The starting design was a 79-residue minibinder against the rRNA maturation RNase YbeY from the Patescibacteria group.

Target sequence: MAQINIPIFVESRYKVNRKKIKNAVEEVLVSQGVNSPSEVSIAIVGDRKMRSLSKKYKGEDKTRNVLSFSQTEGESIDNPEQILRLGDIVISYPVVIKEAARDEVLVDDKVNELVQHGLFHLLGVHHE

Starting binder: SLEEKIRAFEEEIKDLSPVSPAMIEVALEQFARKNNLLIPYEAVEILAKRTGLSVSSVERIIGDLVEFDPKRNVYILKQ

Structure prediction before any mutation:
Amino acid sequence: MAQINIPIFVESRYKVNRKKIKNAVEEVLVSQGVNSPSEVSIAIVGDRKMRSLSKKYKGEDKTRNVLSFSQTEGESIDNPEQILRLGDIVISYPVVIKEAARDEVLVDDKVNELVQHGLFHLLGVHHE
Amino acid sequence: SLEEKIRAFEEEIKDLSPVSPAMIEVALEQFARKNNLLIPYEAVEILAKRTGLSVSSVERIIGDLVEFDPKRNVYILKQ
């Protein structure tokens, strides 16, 4: 498994399990056959910041559970000479809390679910 | 204390490479909120260097979020 860089930016009022997030990212990369050195950055923010980012960069005046910003959207996995810069994933923690409660799962499990969802989007994988 | 905050920030971003403007905003805003709404010019320089951007480019990205105080050489996050 090639090395992966996962910078995580989380507001101090929120708690995440960084090791579980790293494992969740690695699980997806392994499952998708990504062997190149890779980078994905993750931000955990509040609803106000999520709404601001959605409006400024996606043109949508609403809060969301996850946003993704691709630098390699649609990139072929057979490009091994470069660091694979998958992009950025932004997650709203208040939405995580609401969804974890709704779905009766642990907050950390919901965070990992949304991280994996965003990562599949960056890799161009869609559910059929 | 400021030196410690800058060093912690530098460690937090040590592995960044080209990132979206959205991530630039998040990183600097989160720094500011841990630092009394202040972003030292040095923090902008460190981030620009790590991401391969010019300071001017980072300033354009965060321009609507901050005001610059030349006397203290800091950006002040708007509330």

All structures and outcomes here were computed, and none was measured in an assay. The binder's helix 2 lay across target strands and against the target helix bearing K49, K56 and Y57. Helix 1 touched target F9, the intervening loop hydrogen-bonded to target E39, Q71 and D88, and helix 4 reached target K56.

## Variant 1: A22->L/E25->Q

In helix 2, A22 rested against target Y57 and F69, while E25 formed salt bridges with target K49 and K56 and a hydrogen bond with Y57. According to the structural model, the swaps greatly decreased binding. No reliable pose emerged. Leucine may have crowded the aromatic rings, or glutamine may have lacked a needed charge.

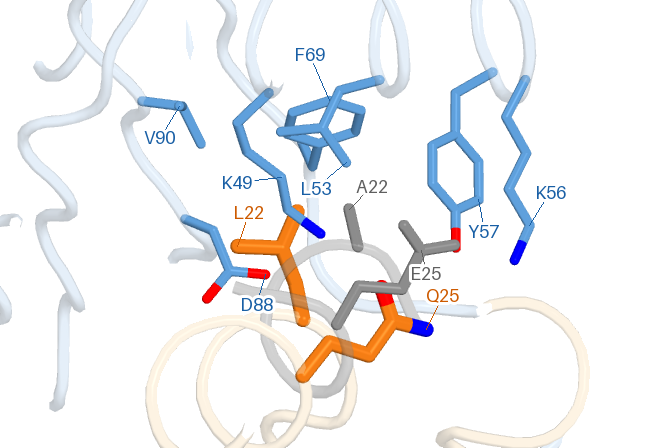
A22->L/E25->Q near target K49, K56, Y57 and F69, with old side chains gray, new ones orange and target residues blue. These views use one predicted model apiece and draw its polar contacts as dashes; the text goes by what most predictions agree on, which may be fewer bonds.

## Variant 2: S17->D/P21->K

Loop residue S17 hydrogen-bonded to target E39 and touched R85, and P21, early in helix 2, lay against target Y57. This variant was predicted to bind far less tightly than the starting design, and it could not be placed with confidence. Aspartate may have repelled E39, though losing the rigid proline could also have mattered.

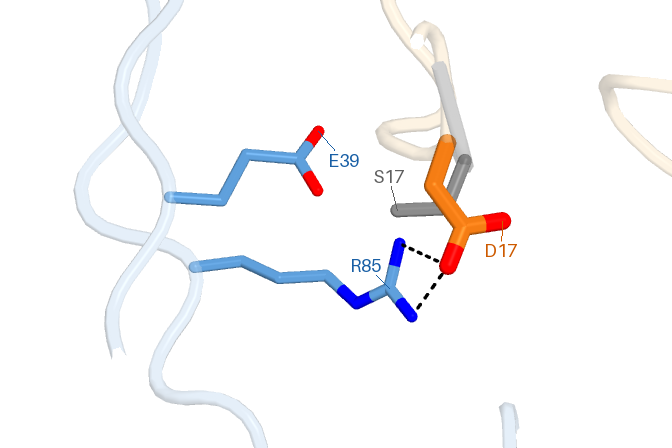
S17->D beside target E39 and R85.

## Variant 3: E25->A/E29->M

Both helix 2 glutamates paired with target K49, and E25 also held target K56 and Y57. Carrying these swaps, the modelled complex appeared much less stable, and its arrangement was uncertain. Removing two negative charges opposite the target's lysines was the likely cause.

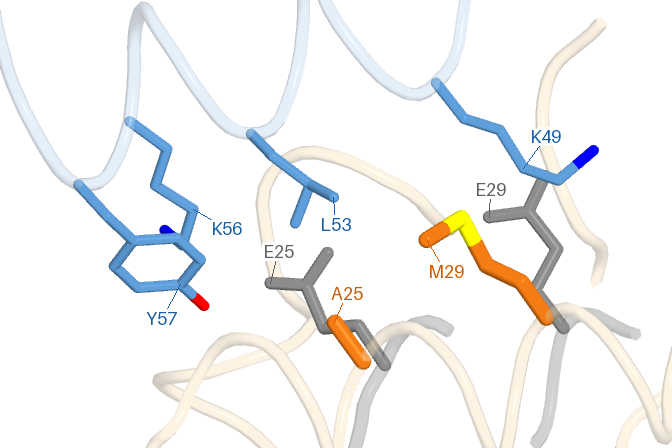
E25->A/E29->M facing target K49, K56 and Y57.

## Variant 4: P18->H/G63->E

Loop residue P18 touched target R85 and made a backbone hydrogen bond to target Q71, while G63 in helix 4 had no lasting target contact. The interface was predicted to bind better, making this the best design so far. H18 bonded through the backbone to R85 instead, and E63 stayed clear of the target. Glutamate may have steadied the helix better than glycine, but neither swap was tested alone.

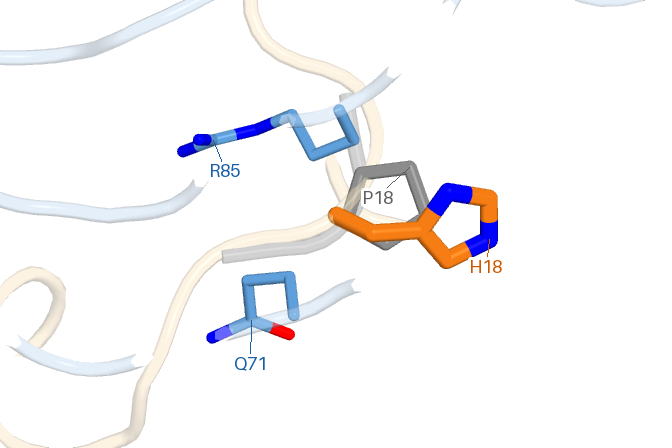
P18->H beside target Q71 and R85.

## Variant 5: E12->D

E12 in helix 1 leaned on target F9. The swap rendered the binder neither more nor less potent in the prediction, and it was not kept. The shorter aspartate only grazed target P7 and F9, while binder S17 gained a backbone hydrogen bond to target R85. Close packing at position 12 seemed dispensable.

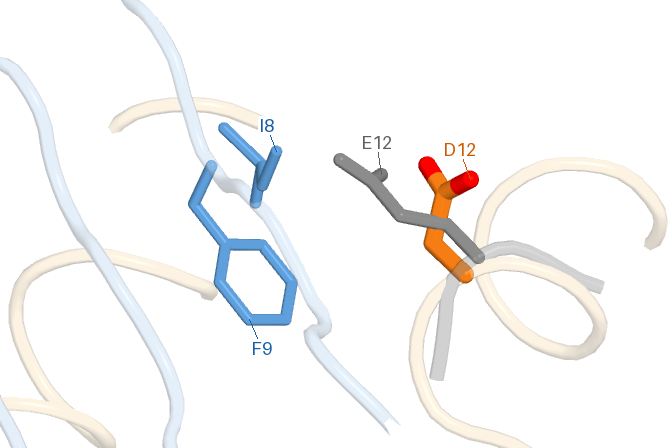
E12->D beside target I8 and F9.

## Variant 6: S17->G/H18->P

In the best design so far, loop residue S17 only brushed target E39 and R85, and H18 had its backbone bond to R85. With these swaps, predicted engagement was enhanced, and both were carried forward. G17 made a backbone hydrogen bond to E39, and the restored proline rested on R85. Binder V19 gained contact with target D88, while binder D15 lost its packing against target N5. Glycine's flexibility beside a rigid proline may have helped the loop settle.

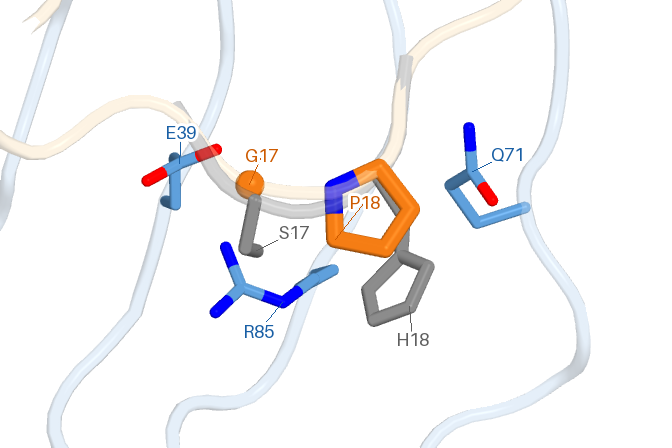
S17->G/H18->P near target E39, Q71 and R85.

## Variant 7: Q30->M

Q30 in helix 2 lay against target F9, V10 and E11 and hydrogen-bonded to the backbone of target V10 and I44. In the model, the swap left binding essentially unaffected, so glutamine stayed. Methionine kept the packing without the hydrogen bonds, suggesting that a similarly long nonpolar side chain could compensate. Binder A22 gained contact with target L53, and binder A27 lost target F9.

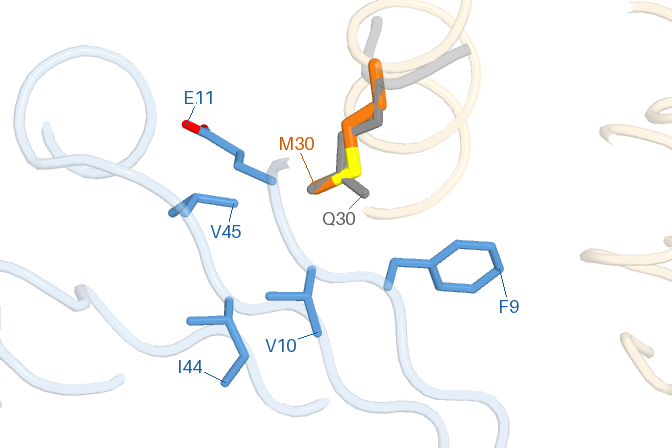
Q30->M among target F9, V10, E11 and I44.

## Variant 8: L16->H/V19->I

In the loop, L16 covered target P7 and F9, and V19 touched target D88. This variant was predicted to bind far less tightly than the best design so far. H16 retained P7 but lost F9, I19 only skimmed target Q71 and D88, and several helix 2 contacts shifted. Polar histidine probably suited the hydrophobic patch poorly, although the bulkier isoleucine may have contributed.

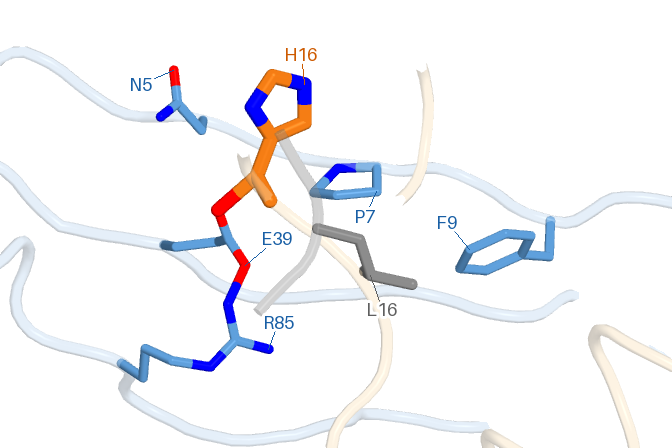
L16->H near target P7 and F9.

## Variant 9: A27->L

A27 in helix 2 offered only a methyl group to target F9. With leucine there, the modelled complex appeared more stable, and this became the best design so far. L27 also met F9, plausibly covering more of its ring. Binder M23 and Q30 gave up their F9 contacts, and binder V26 traded target A43 for K49.

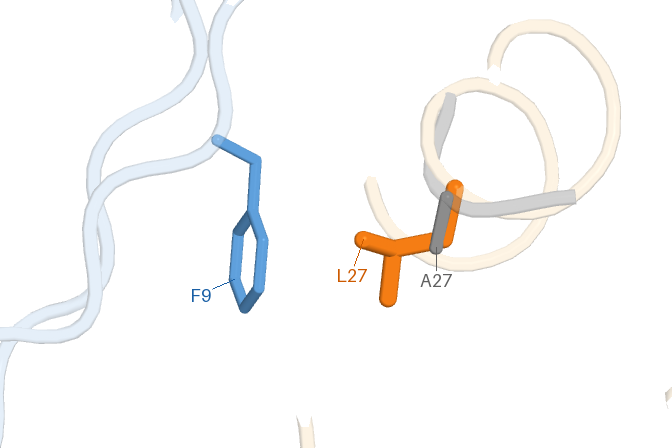
A27->L against target F9.

## Variant 10: M23->Y/D64->F

M23 in helix 2 lay over target S41, A43 and D88, and D64 in helix 4 formed a salt bridge with target K56. The interface was predicted to bind far worse. Y23 added a hydrogen bond to the backbone of target I42, but F64 found no steady partner. Binder L16, Q30 and K34 lost contacts with target F9, I44 and S12, respectively. Either tyrosine's bulk or the missing salt bridge could have been responsible.

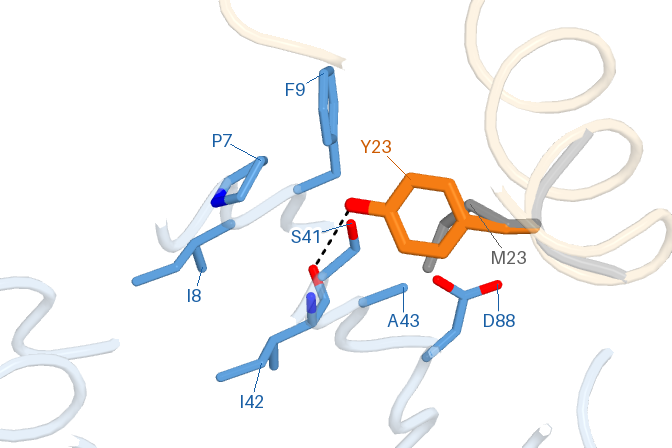
M23->Y over target S41, I42, A43 and D88.

## Variant 11: L27->H/D64->E

L27 sat against target F9, and D64 paired with target K56. The swaps rendered the binder much less potent in the prediction, leaving no trustworthy pose. Since glutamate kept the charge at 64, polar histidine beside F9 was the likelier culprit, though the longer acid was not tested alone.

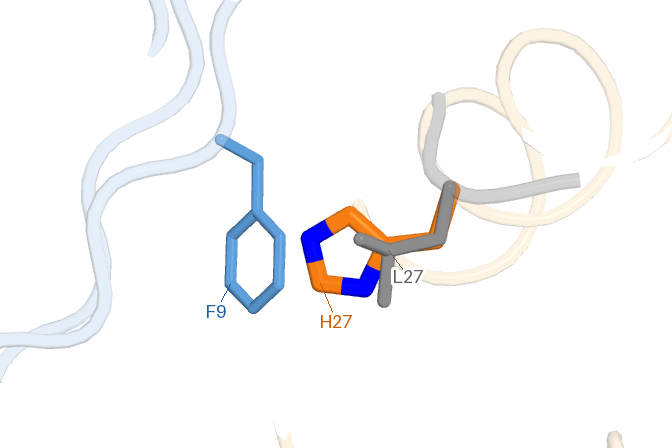
L27->H beside target F9.

## Variant 12: D15->S/L27->V

Loop residue D15 made a backbone hydrogen bond to target N5, and L27 contacted target F9. Predicted engagement was preserved, and the swaps were not adopted. S15 kept the backbone bond and added another hydrogen bond to N5. V27 still reached F9, and binder Q30 regained it, suggesting that a smaller aliphatic residue could serve in this combination.

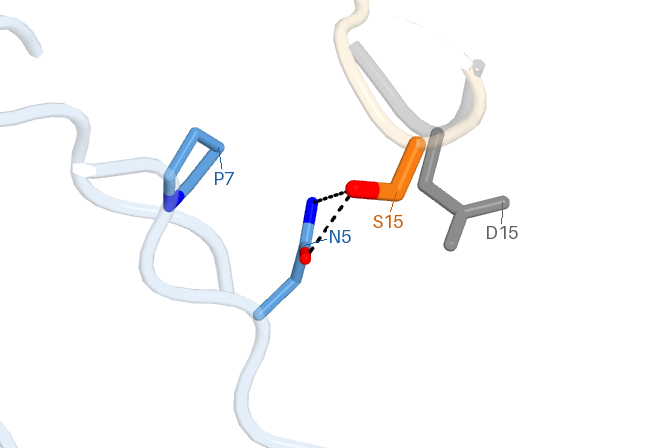
D15->S near target N5 and P7.

## Variant 13: P18->D/L27->D

P18 rested on target R85 and L27 on target F9. According to the model, these swaps sharply decreased binding. D18 formed a backbone hydrogen bond to R85, D27 still touched F9, and binder V26 lost target K49. Placing a carboxylate against an aromatic face was probably costly, and losing proline may also have loosened the loop.

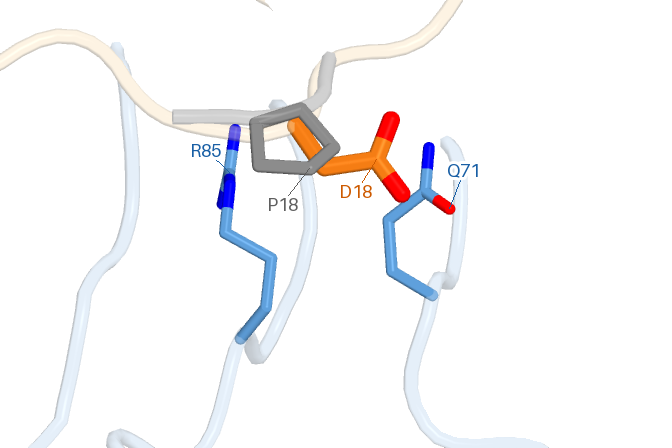
P18->D beside target Q71 and R85.

## Variant 14: S20->Y/E25->I

Loop residue S20 touched target F69 and hydrogen-bonded to target D88 through both backbone and side chain. E25 held target K49, K56 and Y57. This variant was predicted to bind far less tightly than the best design so far, with no dependable pose. Tyrosine may not have fitted the serine's niche, and isoleucine could not replace the salt bridges.

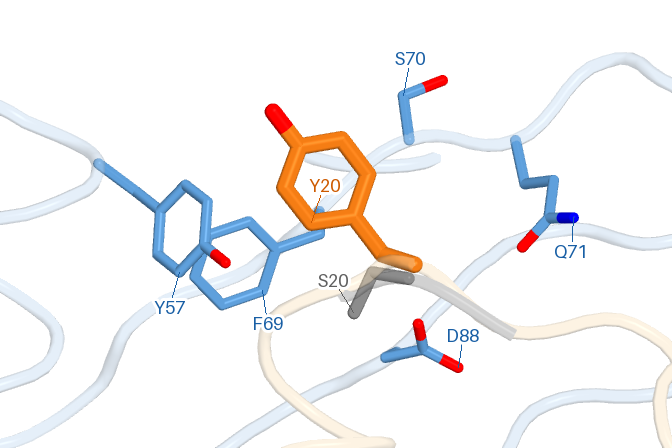
S20->Y near target F69, Q71 and D88.

## Variant 15: D15->Q/Q30->M

D15 had its backbone bond to target N5, while Q30 now touched target E11 and bonded to the backbone of target I44. The modelled complex appeared about as stable as the best design so far, which was retained. Q15 kept the backbone bond, M30 packed against target F9, V10 and E11, and binder K34 lost target S12. Packing again seemed to compensate for hydrogen bonding at position 30.

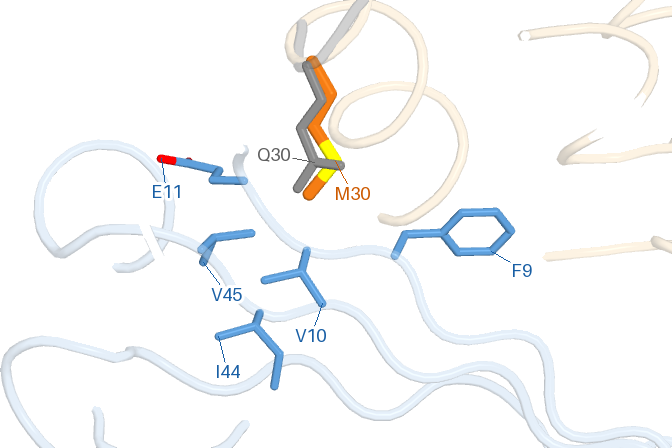
Q30->M near target F9, V10, E11 and I44.

## Variant 16: D15->Y/L27->F

D15 bonded through the backbone to target N5, and L27 lay on target F9. The interface was predicted to bind far worse. Y15 had no stable contact, and F27 hardly reached F9. Binder E12, P18 and V19 lost their contacts, while M23 and Q30 picked up target F9 and R33 paired with target E11. One or both new rings may have pushed the binder out of position.

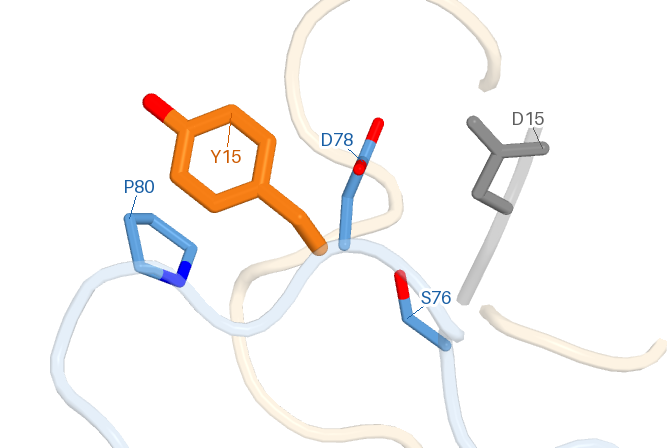
D15->Y with target S76, D78 and P80, the old binder overlaid on the new pose.

## What the target wants

The best design overall was variant 9, carrying S17->G/A27->L/G63->E. Its interface was modelled with confidence, and it was predicted to bind far better than the start.

Final binder: SLEEKIRAFEEEIKDLGPVSPAMIEVLLEQFARKNNLLIPYEAVEILAKRTGLSVSSVERIIEDLVEFDPKRNVYILKQ

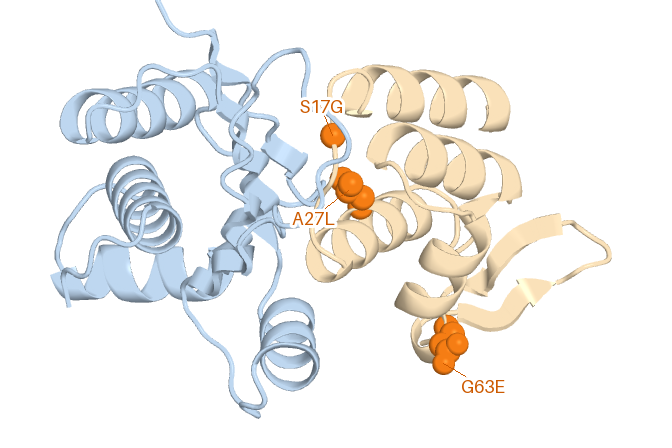
The final complex, target pale blue and binder pale orange, with side chains that differ from the start as orange spheres.

The predictions favored aliphatic cover for target F9, from binder L16 and L27. Leucine at 27 was the only swap to improve predicted binding by itself, and valine was tolerated alongside S15. They also favored acids at binder 25, 29 and 64, facing target K49 and K56. Every variant lacking one of these charges fared far worse, though each carried two swaps.

Between these patches, the favored design had a compact loop, with binder G17 against target E39, P18 on R85 and S20 bonded to D88. It kept a small A22 beside target Y57 and F69, and a flexible M23 over the target strands. Binder positions 12, 15 and 30 accepted modest changes without predicted gain.

The paired swaps left individual blame uncertain, but the predictions argued against histidine or charge beside target F9 at binder 16 or 27, against removing the acids, and against added bulk at binder 20, 22 and 23 or aromatic rings at 15 and 27.